Student: Which surface of the target, a DNA-binding protein, does this 83-residue minibinder cover?

The target sequence is: MTPEIEELLERAKLSQKAAANLLRDGFANFAASRAYYSMFYMALLLFKGLSFSTHSAVIAAYGKEFAKTKLLDPEFHRLLLEAQDRRNIGDYGMIGGIEEKEAQEIIDWSKKFSRAAEKYFTQAF

The starting binder is: MDIIEALEAFARGEISDEEARRYLEAELEYLKRLLEKDPDDYDEFRDDVFFIEALLKSGRINKTKVRGALHLLKYSEEMFKRR

This is the structural model for those sequences.
Amino acid sequence: MTPEIEELLERAKLSQKAAANLLRDGFANFAASRAYYSMFYMALLLFKGLSFSTHSAVIAAYGKEFAKTKLLDPEFHRLLLEAQDRRNIGDYGMIGGIEEKEAQEIIDWSKKFSRAAEKYFTQAF
Amino acid sequence: MDIIEALEAFARGEISDEEARRYLEAELEYLKRLLEKDPDDYDEFRDDVFFIEALLKSGRINKTKVRGALHLLKYSEEMFKRR
Repeated sequence: MTPEIEELLERAKLSQKAAANLLRDGFANFAASRAYYSMFYMALLLFKGLSFSTHSAVIAAYGKEFAKTKLLDPEFHRLLLEAQDRRNIGDYGMIGGIEEKEAQEIIDWSKKFSRAAEKYFTQAF
Repeated sequence: MDIIEALEAFARGEISDEEARRYLEAELEYLKRLLEKDPDDYDEFRDDVFFIEALLKSGRINKTKVRGALHLLKYSEEMFKRR
């Protein structure tokens, strides 16, 4: 595994840990944001760290290369899009905008996606 | 003293609200400079900036909010020290 790939995996794991800590302390908006970044870094890992201009480009590439082909569960593409949409901390301050249950759902999605992506990566690459 | 040490000291009651605010302002300036330099690679640090800005606008810094800031900043610090 290259240093760049190891870094993406570490970022995904750290983001997921931060999300759990933030949710425990009542910062659901920030927890959801960190859970989204965990999923985003795992999506980048599947592309071996290729450069993309935007987050949406990475998610679209996942949809095309992994979801449409059924190399990974197509549901993860919907979850990536949903997590991106729910990641909104700009207008809500420290608390509000997203419920604890909603943030926990995104954390759960991040755990499922991480397991699937990591398994796929280690078997295919 | 770095921002992590400062916030931990604040949580222990070892520095004042005013002292903690000075460390937070310095960190905010630093993070904004990083985002200005490479906004795509540091996009996730927008959370850190936003959290610190919200914390500084509150009347008093409380320990629960400091714990939130620590969760974000410890991740950011680890990423930088590996660079």

Tutor: It covers a mostly helical face. Binder helices 3 and 4 lie across a hydrophobic patch of target Leu22, Phe27 and Phe30, bordered by target Asp25, Arg34 and Tyr37. All structures and effects on binding here are computed from a model's assessment of the interface, not measured. Each round mutates the template, the best binder so far.

Student: What does Thr64Ser do?

Tutor: It is predicted to be damaging. Binder Thr64, in helix 4, rests against target Phe27, which serine hardly reaches. Threonine's extra methyl group probably supplies that packing, and the template keeps it.

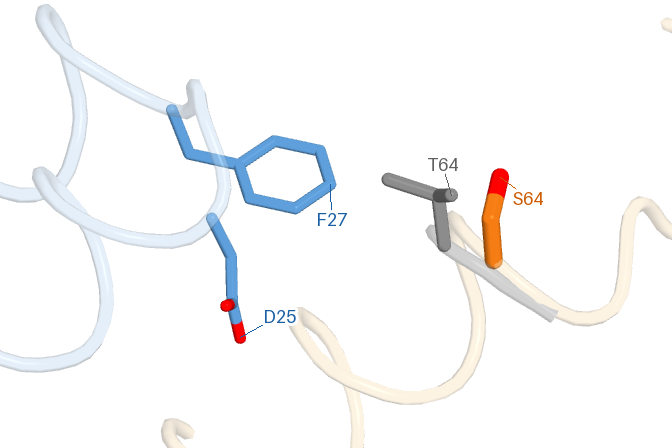
Binder Thr64Ser, old side chain gray and new orange, with target Asp25 and Phe27 in blue. Each close-up shows one of several predicted models, with close polar atoms joined by dashes; only those that persist from model to model count as bonds in the text.

Student: What about Lys65Arg with Arg83Ala?

Tutor: The pair is predicted to be damaging and is dropped. In helix 4, binder Lys65 lies against target Met94, whereas arginine only grazes target Phe27. Alanine at loop position 83 loses a salt bridge to target Glu7, though it also relieves a like-charge approach to target Arg11. Either mutation could be responsible.

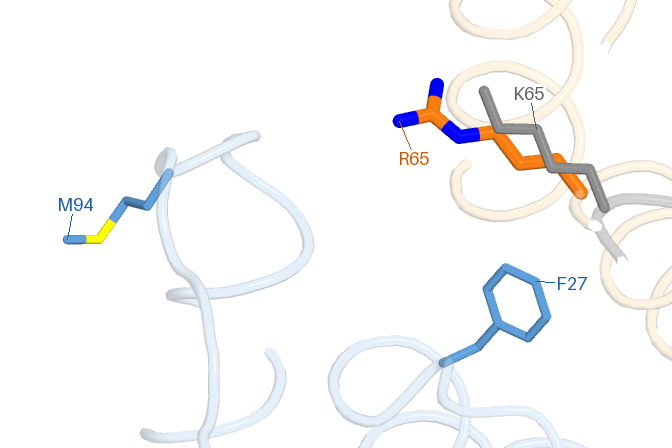
Binder Lys65Arg with target Phe27 and Met94.

Student: And Asp43Glu, Ala54Met and His71Thr?

Tutor: Together they are predicted to be advantageous, so all enter the template. In helix 3, the longer binder Glu43 keeps its hydrogen bond to target Tyr37 and adds a salt bridge to target Arg87, while position 54 switches from target Met94 to Phe27. In helix 4, binder Thr71 retains target Leu22 but gives up Asn21 and Asp25. No single mutation can be credited.

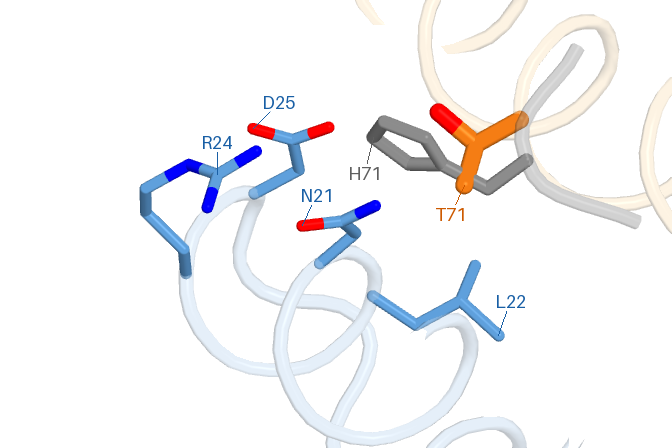
Binder His71Thr with target Asn21, Leu22 and Asp25.

Student: How do Ala11Glu, Thr71Asn and Lys81Arg fare?

Tutor: They are predicted to be severely damaging, so the template stands. Binder positions 11 and 81 have no stable target contact before or after, and Asn71 still meets target Leu22. Binder Arg82 loses its salt bridge to target Glu10, which now lies near the like-charged binder Glu78, but the contacts explain so large a drop poorly.

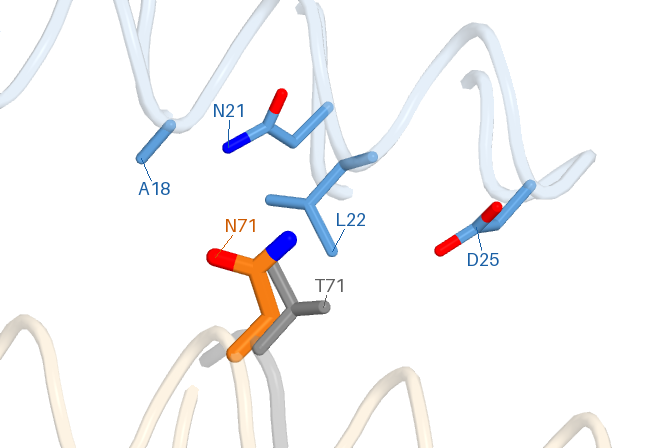
Binder Thr71Asn with target Ala18, Asn21 and Leu22.

Student: What happens with Met79Val?

Tutor: This is predicted to be advantageous and is carried forward. In helix 4, methionine touches target Arg11 and Tyr41, and valine keeps only Arg11. Elsewhere, binder Thr64 gains contact with target Asp25. A shorter, less flexible side chain may fit more easily, though the contacts give no clear reason.

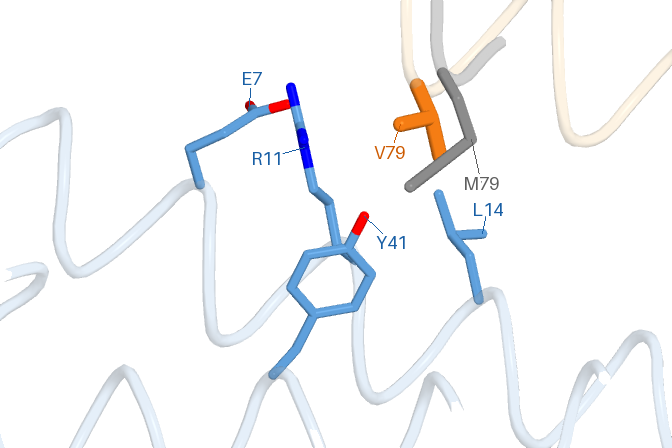
Binder Met79Val with target Arg11 and Tyr41.

Student: And Phe50Trp with Thr71Val?

Tutor: That combination is predicted to be highly damaging and is discarded. Binder position 50, in helix 3, still meets target Phe30, and Val71 adds target Asn21 to Ala18 and Leu22. However, binder Thr64 leaves target Asp25 and Phe27, and binder Arg67 loses its salt bridge to that aspartate. Perhaps the pair shifts how the binder sits.

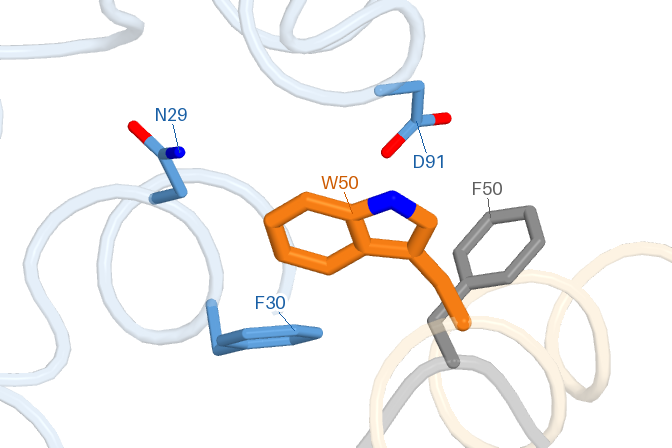
Binder Phe50Trp with target Asn29, Phe30 and Asp91.

Student: What does Thr64Ser do on the current template?

Tutor: Again it is predicted to be damaging. Threonine now fits against both target Asp25 and Phe27, while serine merely brushes the latter. This points once more to the methyl group, so threonine stays.

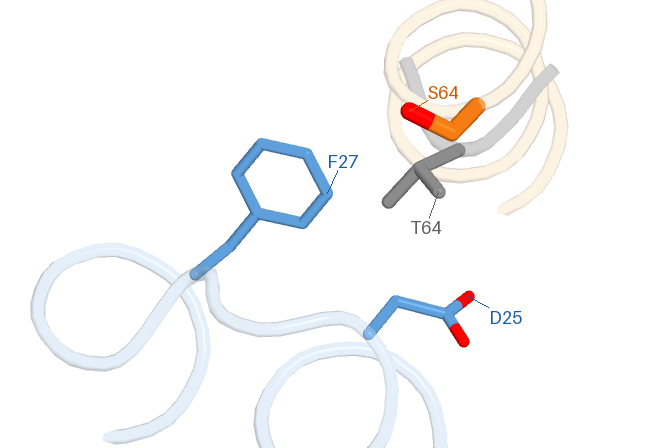
Binder Thr64Ser with target Asp25 and Phe27.

Student: What about Asp47Thr with Phe51Leu?

Tutor: These helix 3 mutations are predicted to be very damaging together, and neither is kept. Binder Thr47 still hydrogen bonds to target Ser33 and adds a bond to Asp91, but cannot form aspartate's salt bridge to target Arg34. Binder Leu51 holds target Phe30 but loses Phe27, as does binder Met54. Lost charge pairing and lost aromatic packing may both matter.

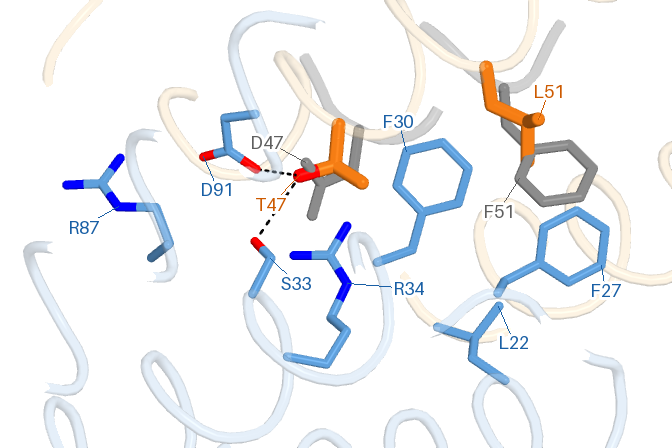
Binder Asp47Thr and Phe51Leu with target Phe27, Phe30, Ser33 and Arg34.

Student: And Glu44Ala, Asp47Leu and Phe80Met?

Tutor: The set is predicted to be damaging and is left behind. Both helix 3 acids lose their salt bridges to target Arg34, a plausible cause. Binder Ala44 makes a backbone hydrogen bond to that arginine but leaves target Tyr37 and Tyr41, while binder Leu47 offers only packing. Binder position 80 loses a faint contact with target Arg11.

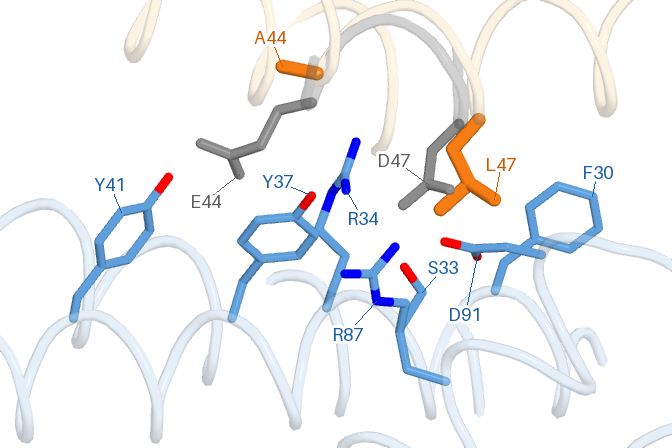
Binder Glu44Ala and Asp47Leu with target Arg34, Tyr37 and Tyr41.

Student: How does Phe51Tyr fare?

Tutor: It is predicted to be severely damaging, so phenylalanine remains. The ring still meets target Phe27 and Phe30, but binder Met54 and Thr64 both lose target Phe27. The added hydroxyl probably suits this hydrophobic patch poorly and disturbs its neighbours.

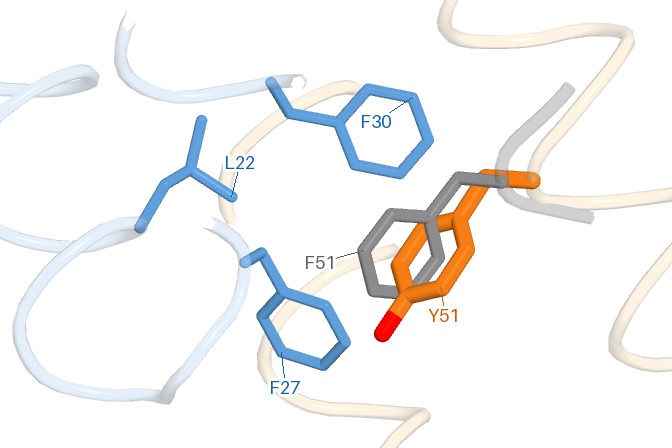
Binder Phe51Tyr with target Leu22, Phe27 and Phe30.

Student: What about Lys65Met with Tyr75Trp?

Tutor: This round is predicted to be advantageous, and both join the template. In helix 4, binder Trp75 preserves tyrosine's contacts with target Leu14 and Ser15, including the hydrogen bond, and also reaches target Ala18, Arg34 and Tyr37. Binder Met65 only skims target Phe27, where lysine had firmer contact. The broader ring is the likelier contributor, although it is not tested alone.

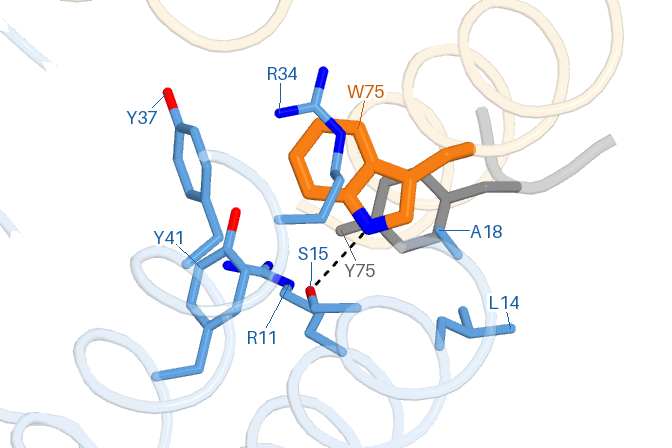
Binder Tyr75Trp with target Leu14, Ser15, Ala18, Arg34 and Tyr37.

Student: And Phe50Arg with Thr71Ile?

Tutor: They are predicted to be tolerated, with no real change, so the template stands. Binder Arg50 still lies on target Phe30 and forms a salt bridge with target Asp91, perhaps offset by nearby target Arg87. Binder Ile71 adds target Asn21 to threonine's contacts.

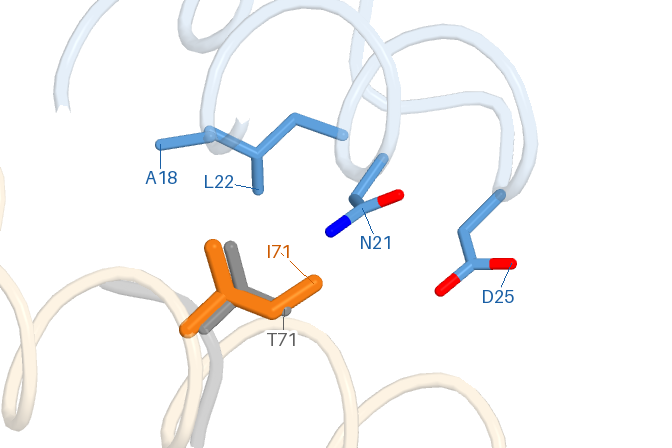
Binder Thr71Ile with target Ala18, Asn21 and Leu22.

Student: What happens with Glu43Met, Phe50Gln and Thr71Ser?

Tutor: The trio is predicted to be highly damaging and is rejected. Binder Met43 nestles against target Tyr37 and His55 but forfeits the salt bridge to target Arg87. Binder Ser71 loses target Ala18, and binder Trp75 loses target Tyr37. New hydrogen bonds from binder Gln50 to target Asp91 apparently cannot compensate.

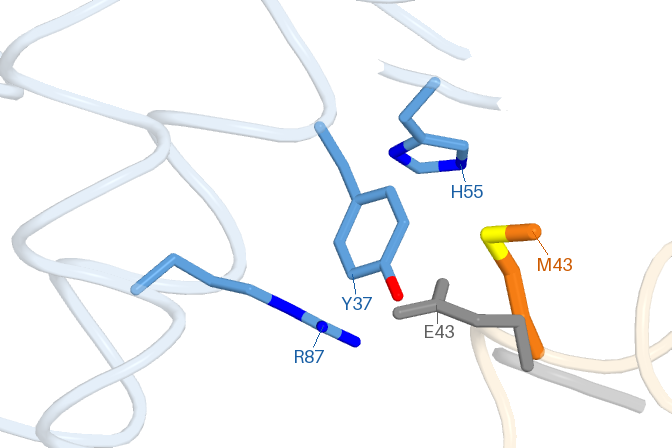
Binder Glu43Met with target Tyr37, His55 and Arg87.

Student: How about Glu44Val with Phe50Ser?

Tutor: The predicted effect is neutral, and neither is adopted. Binder Val44 loses the hydrogen bond to target Tyr41 and scarcely reaches Tyr37, while binder Ser50 keeps target Phe30 but not Gly93. Those lost contacts seem dispensable.

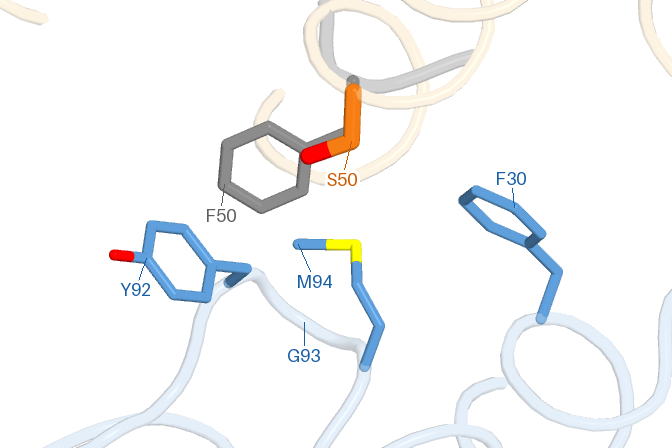
Binder Phe50Ser with target Phe30 and Gly93.

Student: And Glu43Asp, Arg46Val and Phe51Gln?

Tutor: Together they are predicted to be very damaging, so none is kept. Binder Asp43 preserves glutamate's contacts, and Val46, also in helix 3, removes a positive charge near target Arg87. But binder Gln51, Met54 and Thr64 all lose target Phe27. That resembles Phe51Tyr and casts suspicion on position 51.

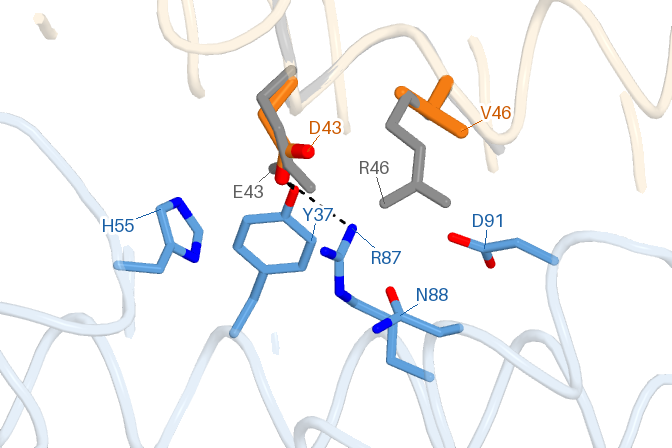
Binder Glu43Asp and Arg46Val with target Tyr37, Arg87 and Asp91.

Student: What does Phe50Glu do?

Tutor: It is predicted to be tolerated without gain, leaving the template unchanged. Glutamate still leans on target Phe30 but loses Gly93 and approaches the like-charged target Asp91, which binder Arg46 now pairs with. Binder position 50 appears not to need a ring.

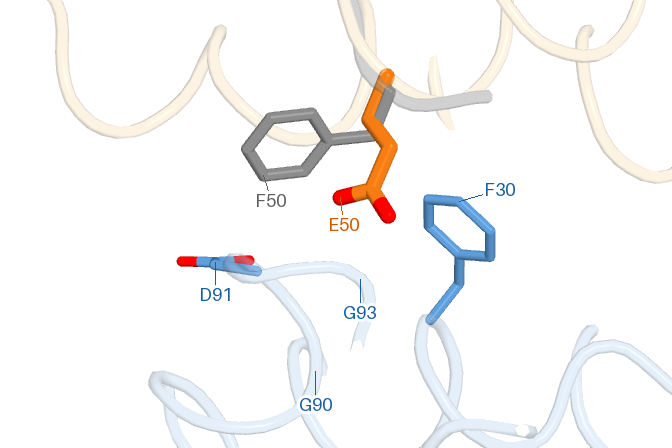
Binder Phe50Glu with target Phe30, Asp91 and Gly93.

Student: And Gly68Ala?

Tutor: This is predicted to be neutral and is not taken up. In helix 4, glycine sits just within reach of target Leu22, Asp25 and Phe27. Alanine settles against target Phe27 while binder Thr64 loses it, so one contact may simply replace another.

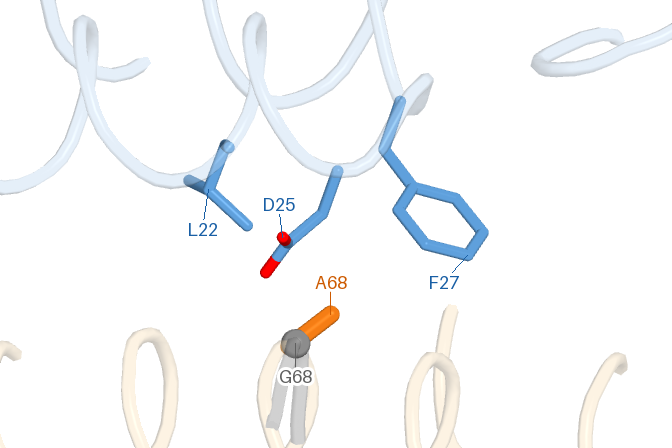
Binder Gly68Ala with target Leu22, Asp25 and Phe27.

Student: Which design is best overall?

Tutor: The template carrying Asp43Glu, Ala54Met, Lys65Met, His71Thr, Tyr75Trp and Met79Val. It is predicted to be far better than the start, with a confidently modelled interface.

Its sequence is: MDIIEALEAFARGEISDEEARRYLEAELEYLKRLLEKDPDDYEEFRDDVFFIEMLLKSGRINKTMVRGALTLLKWSEEVFKRR

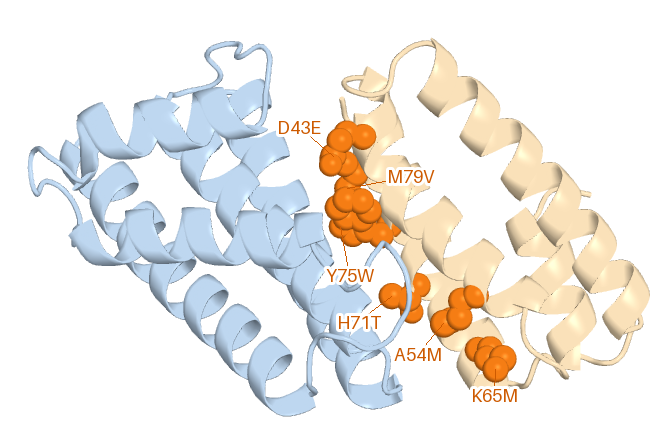
The final complex, target pale blue and binder pale orange, with side chains that differ from the start as orange spheres.

Student: What does this target want from a binder?

Tutor: The predictions favor close hydrophobic packing over target Leu22, Phe27 and Phe30, supplied by binder Phe51, Met54, Thr64 and Leu72. They favor acids at binder positions 43 and 47, facing target Arg87 and Arg34. Along binder helix 4, they favor valine at 79 and, judging from combined mutations, tryptophan at 75 and threonine or isoleucine at 71. Binder positions 44, 50 and 68 allow some variety.

They argue against replacing binder Phe51, even with tyrosine, or trimming Thr64 to serine. Removing the charge at binder position 43 or 47, or placing tryptophan at 50, also looks risky, though each is seen only in combination. The most frequent warning sign in the models is a loosened hold on target Phe27.